Scientist: The target is the VapC9 PIN-like domain-containing protein from Archaea: MKTIILDTNFLLVPGQVSLDIFEEIQRIMDEPYELAVLQGTLTELTTLSTTGKQIDQRAARLALQLIKHKALKIIPGSEAGYVDDLLVEKAQQNVVVATMDAALRRRILAKGSAIIGVRQKTHLYLRR

The starting minibinder is: QNPEELAKLLQKAIKEGGDDADARLLAKVIMRDIIRSDEFAEKMAKAYGKLGKKMTKEELKKEVKKELKKFEKIDAAEKAAKNQ

The predicted pose of the binder on its target:
Amino acid sequence: MKTIILDTNFLLVPGQVSLDIFEEIQRIMDEPYELAVLQGTLTELTTLSTTGKQIDQRAARLALQLIKHKALKIIPGSEAGYVDDLLVEKAQQNVVVATMDAALRRRILAKGSAIIGVRQKTHLYLRR
Amino acid sequence: QNPEELAKLLQKAIKEGGDDADARLLAKVIMRDIIRSDEFAEKMAKAYGKLGKKMTKEELKKEVKKELKKFEKIDAAEKAAKNQ
Repeated sequence: MKTIILDTNFLLVPGQVSLDIFEEIQRIMDEPYELAVLQGTLTELTTLSTTGKQIDQRAARLALQLIKHKALKIIPGSEAGYVDDLLVEKAQQNVVVATMDAALRRRILAKGSAIIGVRQKTHLYLRR
Repeated sequence: QNPEELAKLLQKAIKEGGDDADARLLAKVIMRDIIRSDEFAEKMAKAYGKLGKKMTKEELKKEVKKELKKFEKIDAAEKAAKNQ
């Protein structure tokens, strides 16, 4: 059983490029998995949903609706400002981190976890 | 997880999905889940009935498949136009 943890920038993708990330995750994963977010990620999305540029607000609102519909597991113990550090702490063999952030991706891979990213704004890829 | 609220959300997203890509994406995600799960389809069909739109889960799946195909065509057309 893999746990896929989706970070803030990844969850904005459906609204930014109209990509069904859940359909894509199902396509690329070759074993059972569950989807999760950190509490800090929910806080970041909530903040984005009411602040900043209109496009970011729309993408964050869509992300929050998708999280609710898909009933993503919520992992406690993070504040908005420390999400990346907690993601790296959670990185281990049974964890996959879905992120758009190259620096975070390198840290996760160094810990032995896999990552999911977006290629050409059209599909997801899994990398170990 | 309130099925009635989710049914209202889907109805609104389908109505808006012709012109609103966010609504269209949300509708497609929910509709795919209905197609894939008899249990979820049954819950949604019951919720639609409470909202005044009686249908079986089979009728709901059929209607949802039709709407999903419509939205996939809109997405494909928008993508082709953007690439020009």

Colleague: Every structure and binding outcome here comes from computation, not from measurement.

Scientist: How does R to L at binder position 32 look for binding?

Colleague: Poor; predicted binding deteriorates. R32, in the binder's second helix, forms a salt bridge with target D20 and rests against target E23. Leucine still touches E23 but has no charge to pair with D20, which probably explains the loss.

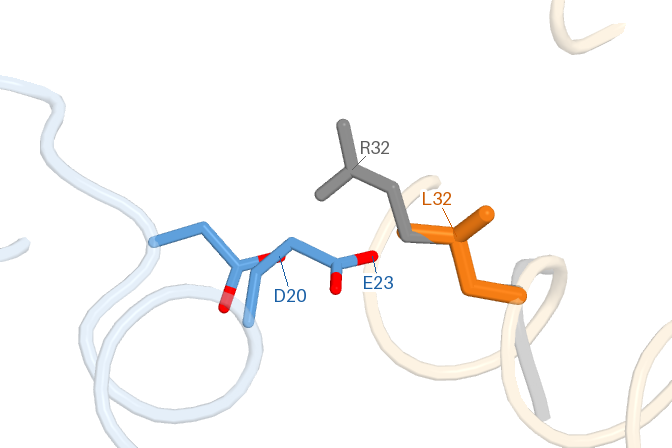
R to L at position 32 beside target D20 and E23, with the old side chain gray, the new one orange and target residues blue. Throughout, dashed lines are the polar contacts of just the one model drawn; the text goes by what most predictions agree on, which may be fewer bonds.

Scientist: Summarise the binding consequence of A to P at position 21.

Colleague: Essentially unaltered binding is predicted. A21, in the second helix, only grazes target S18, and proline makes no lasting contact, so there seems little to lose. Alanine stays.

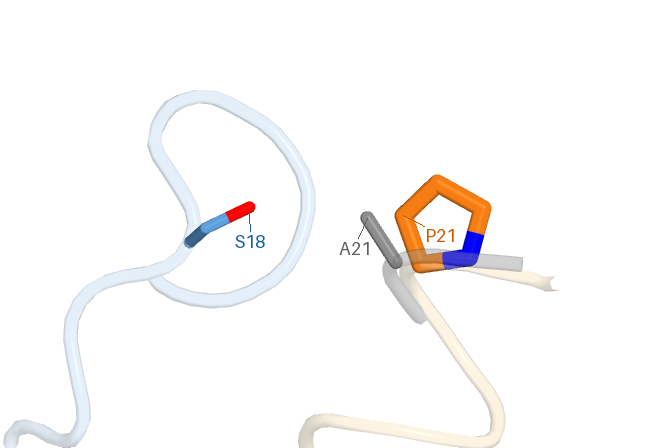
A to P at position 21, with target S18.

Scientist: After E to K at position 58, does the binder attach better?

Colleague: No, it is expected to attach about as before. Neither side chain at this site in the fourth helix engages the target, so the charge reversal is not kept.

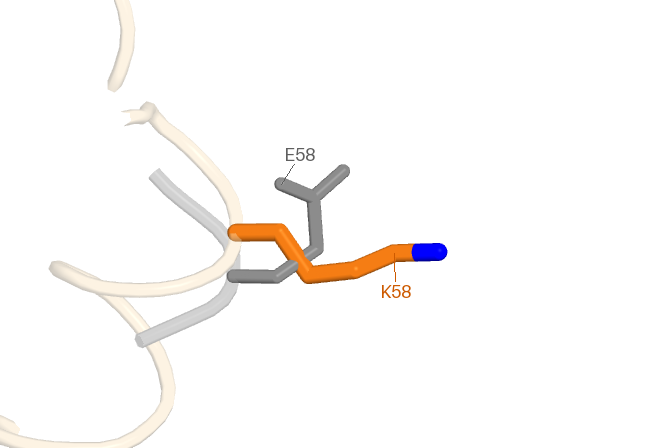
E to K at position 58, with no target residue near enough to draw.

Scientist: How does R to E at position 32 change affinity?

Colleague: It probably lowers it, according to the prediction. The salt bridge to target D20 disappears, and glutamate puts a negative charge near target E23. This acidic patch appears to want a positive partner, so arginine remains.

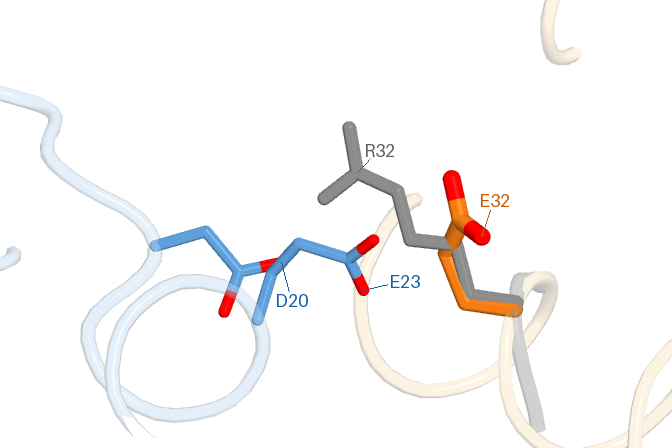
R to E at position 32, with target D20 and E23.

Scientist: How does L to M at position 9 look?

Colleague: Promising: modelled binding improves, and this mutant becomes the running best. L9, in the first helix, brushes target Q65, while the longer, more flexible methionine also reaches target K68. These touches are too light to explain the gain fully.

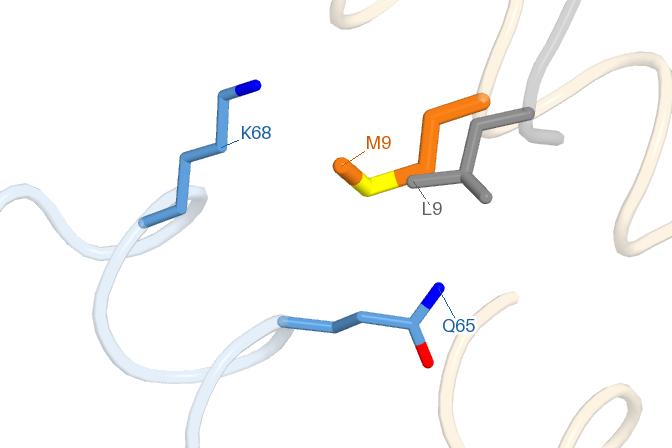
L to M at position 9, with target Q65 and K68.

Scientist: What is the consequence of D to T at position 22?

Colleague: Reduced binding is predicted against the running best. D22, in the second helix, pairs with target R58 and leans on target L62. Threonine retains only the L62 contact, and binder L26 trades target L66 for L62. Its branching close to the backbone may suit this spot poorly.

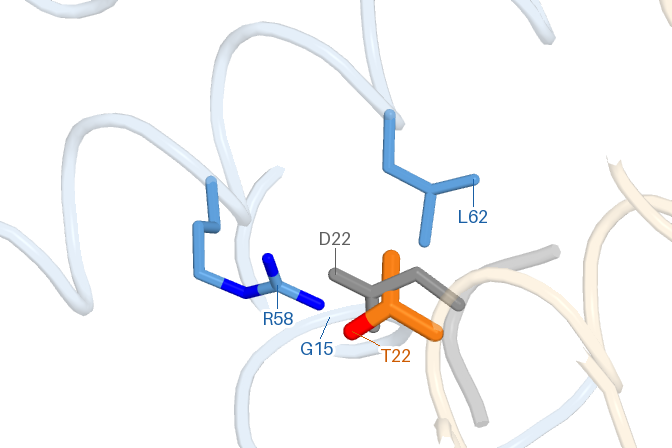
D to T at position 22, with target G15, R58 and L62.

Scientist: Does the binder attach better with L to Y at position 6, V to E at position 29 and F to S at position 40?

Colleague: No, it is predicted to attach far less well, and no reliable bound arrangement emerges. Binder L6 and F40 lay against target H69, and binder V29 against target L66. Disturbing so much nonpolar contact may be responsible, but no single mutation can be blamed.

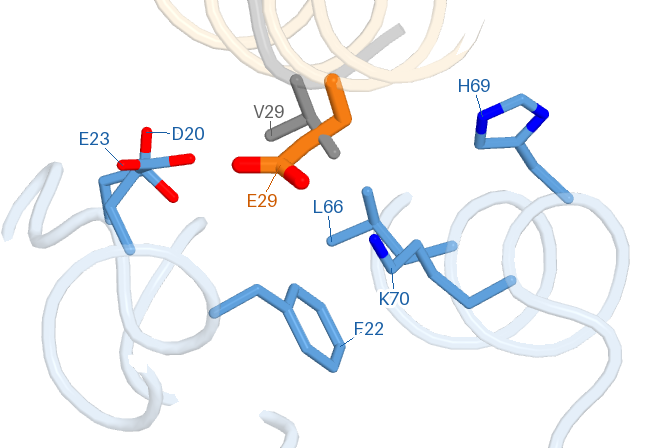
V to E at position 29, with target residues including D20, L66, H69 and K70.

Scientist: How does D to N at position 22 change affinity?

Colleague: It raises computed affinity greatly, giving a new running best. Asparagine stays against target L62 and gives up the salt bridge to target R58. Threonine lost that bridge too, so removing the charge is not enough. A neutral side chain with aspartate's shape may fit best, though the contacts leave the size of the gain unexplained.

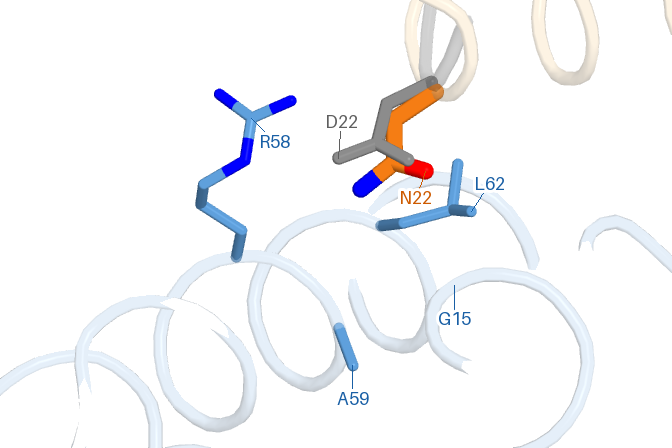
D to N at position 22, with target G15, R58, A59 and L62.

Scientist: How do R to E at position 32, D to Q at position 33 and R to N at position 36 look together?

Colleague: Very poor; predicted binding deteriorates sharply. These second-helix residues formed salt bridges with target D20, K70 and E23, respectively. In the mutant's altered pose, E32 pairs with K70 instead, Q33 keeps just a hydrogen bond to target H69, and N36 loses touch. Binder K28 picks up D20, apparently without making up for the disrupted charge pattern.

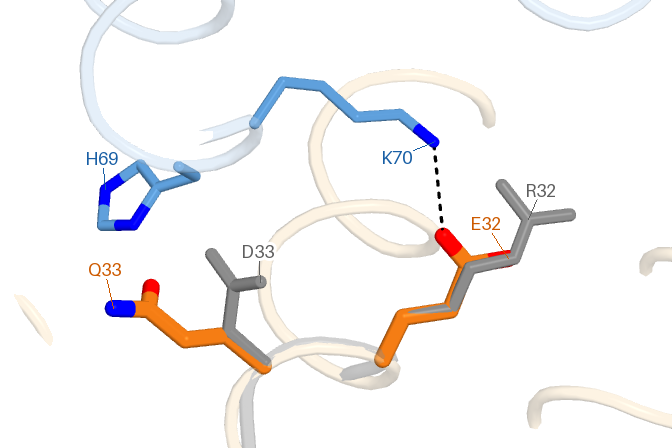
D to Q at position 33 and R to E at position 32, with target H69 and K70 and the old binder overlaid on the new pose.

Scientist: Summarise the effect of R to K at position 32.

Colleague: Binding is computed to be about unaltered, so arginine stays. Lysine gives up the contact with target E23 but preserves the salt bridge to target D20. Alongside the leucine and glutamate results, that suggests positive charge is what counts here.

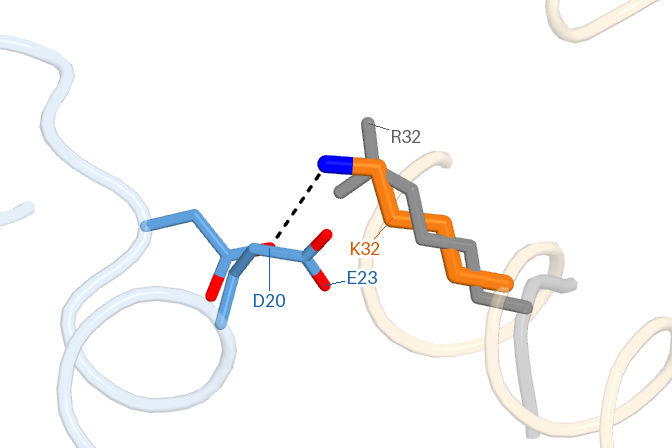
R to K at position 32, with target D20 and E23.

Scientist: After L to Y at position 25, L to F at position 26 and R to E at position 32, does it attach better?

Colleague: No, much less well in the prediction, which finds no trustworthy placement. Binder L25 nestled against target P14 and D20, and binder L26 against target Q65 and L66. Aromatic rings may crowd those sites, but glutamate at 32 was already unfavorable alone, so their share is unclear.

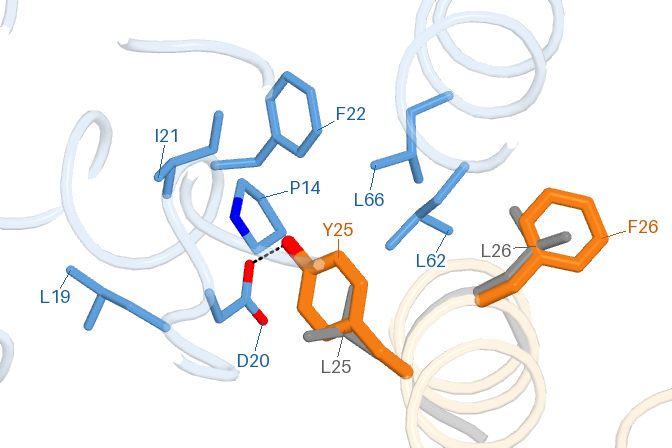
L to Y at position 25 and L to F at position 26, with target residues including P14, D20, L62 and L66.

Scientist: How do N to S at position 2, L to E at position 6 and R to V at position 36 change affinity?

Colleague: They raise predicted affinity, and all three carry forward into the running best. Like leucine, E6 in the first helix lies against target H69, but it adds a hydrogen bond. Position 2, in a loop, has no stable contact either way. V36 drops the salt bridge to target E23, which binder R32 now takes up. The new hydrogen bond is a plausible contributor, but the credit belongs to the set.

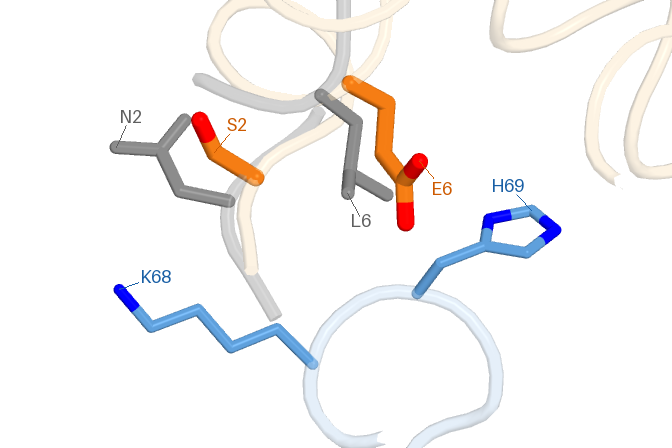
L to E at position 6 and N to S at position 2, with target K68 and H69.

Scientist: How does A to V at position 21 look?

Colleague: Unremarkable, with predicted binding about unchanged. Valine skims target S18 much as alanine does, and binder L25 loses its contact with target L19. The extra bulk seems to offer nothing, so it is not adopted.

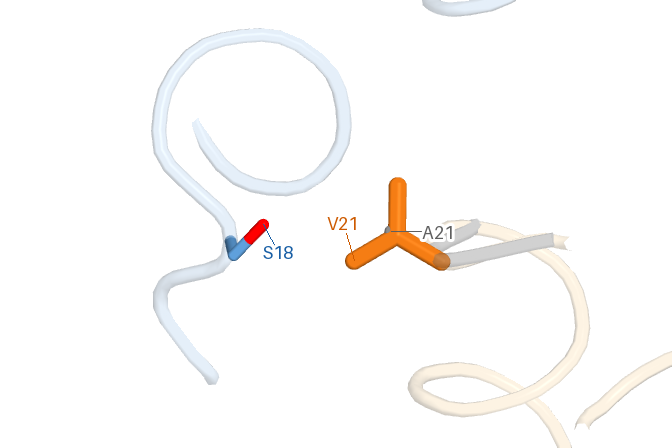
A to V at position 21, with target S18.

Scientist: What follows from D to N at position 33?

Colleague: Greatly reduced binding is predicted. Binder D33 hydrogen-bonds to target H69 and forms a salt bridge with target K70. Asparagine still rests against H69 but makes neither bond. The same swap helped at position 22, whereas here the carboxylate appears essential.

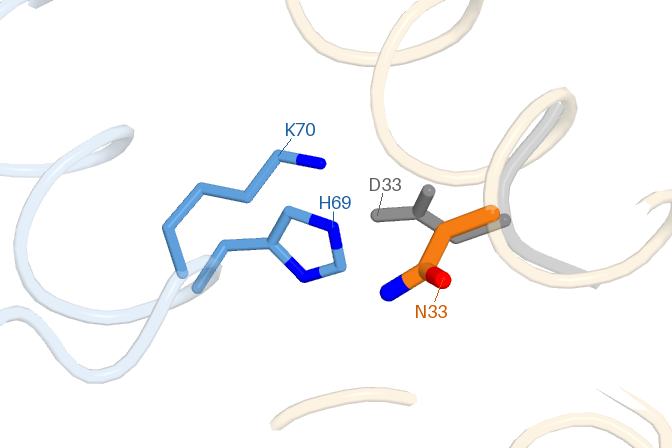
D to N at position 33, with target H69 and K70.

Scientist: Does F to Y at position 40 make the binder attach better?

Colleague: No, about as before in the model. Either ring, projecting from the third helix, sits against target H69, and tyrosine's hydroxyl adds no evident bond. Phenylalanine is retained.

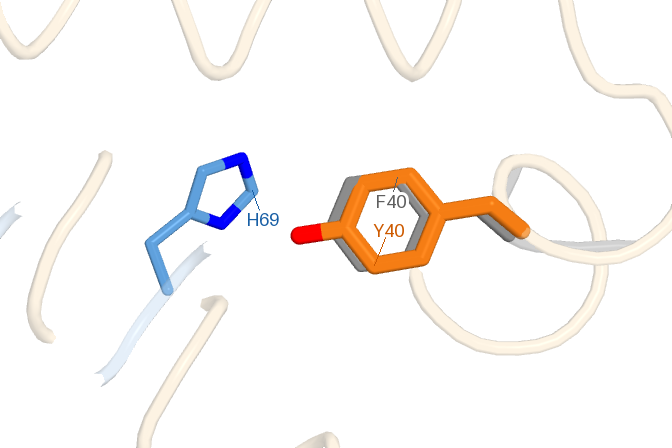
F to Y at position 40, with target H69.

Scientist: How does Q to K at position 1 change affinity?

Colleague: It is expected to lower it. Q1, at the binder's tip, lightly touches target K68 and H69. Lysine holds no contact, although binder E5 gains a salt bridge to K68. A positive side chain may be unwelcome near that target lysine, but the evidence is thin.

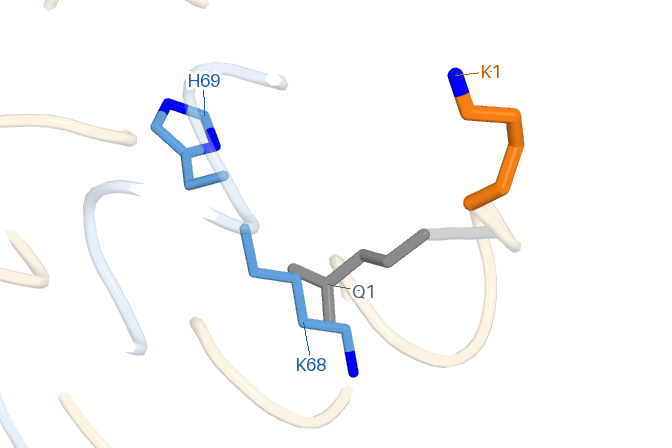
Q to K at position 1, with target K68 and H69.

Scientist: How do E to T at position 6, M to L at position 9 and Q to V at position 11 look?

Colleague: Poor; computed binding declines. Threonine loses the hydrogen bond to target H69 and scarcely reaches it, while leucine only brushes target Q65, where methionine had settled. Position 11 stays off the interface. The shorter side chains may loosen the first helix's hold, consistent with methionine's earlier gain, though this mutant cannot separate their effects.

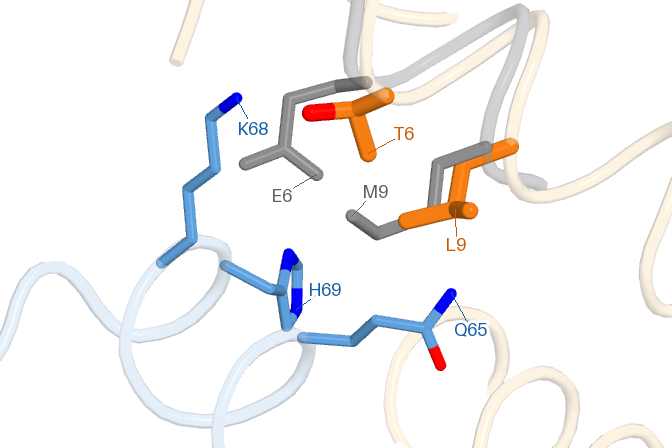
E to T at position 6 and M to L at position 9, with target Q65, K68 and H69.

Scientist: Summarise the consequence of V to D at position 29.

Colleague: Reduced binding is predicted. Aspartate, in the second helix, keeps valine's contact with target L66 and gains a salt bridge to target K70, but it sits near the like charge of target D20. Binder L25 also loses target L19 and D20. Repulsion, and the cost of placing a charge against leucine, probably outweigh the new bridge.

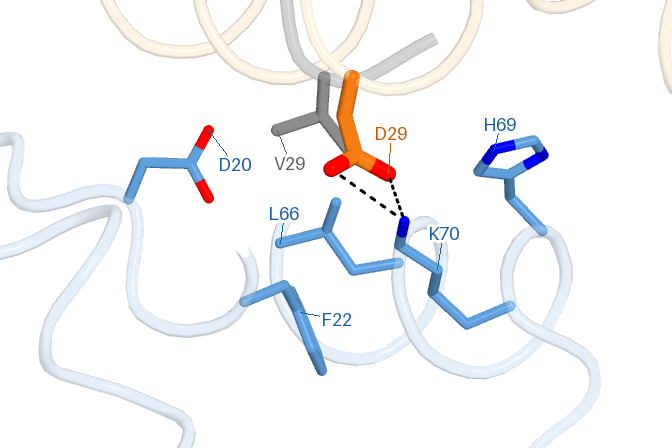
V to D at position 29, with target D20, F22, L66, H69 and K70.

Scientist: Which design comes out best overall?

Colleague: The one carrying N to S at position 2, L to E at position 6, L to M at position 9, D to N at position 22 and R to V at position 36. It is predicted to bind far better than the start, with a confidently modelled interface.

Its sequence is: QSPEEEAKMLQKAIKEGGDDANARLLAKVIMRDIIVSDEFAEKMAKAYGKLGKKMTKEELKKEVKKELKKFEKIDAAEKAAKNQ

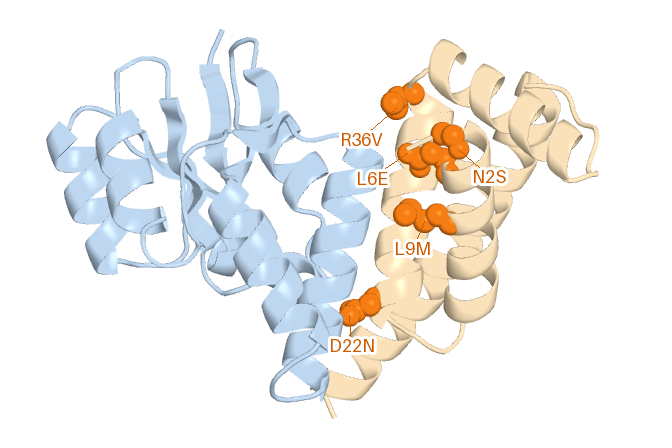
The final complex, with the target pale blue, the binder pale orange and side chains that differ from the start as orange spheres.

Scientist: What does this target want from a binder?

Colleague: The predictions favor a second helix that combines nonpolar contact with well-placed charges. Binder L25 covers target P14 and the loop from S18 to D20, binder L26 meets target Q65 and L66, and binder V29 also meets L66. Position 32 wants arginine or lysine facing the target's acidic D20 and E23. Position 33 wants aspartate for target H69 and K70, and position 22 does best with asparagine against target L62. Binder D20 pairs with target R58 in the final model, though it is never varied.

Target H69 is a hub, also surrounded by binder I30, an aromatic ring at 40 and E6, whose benefit is seen only in combination. Methionine at 9 is favored beside target Q65.

The predictions argue against leucine or glutamate at 32, an amide at 33, an acid at 29, threonine at 22 and lysine at 1. Aromatics at 25 and 26 are suspect but untested alone, while the substitutions tried at 21 and 58 make little difference.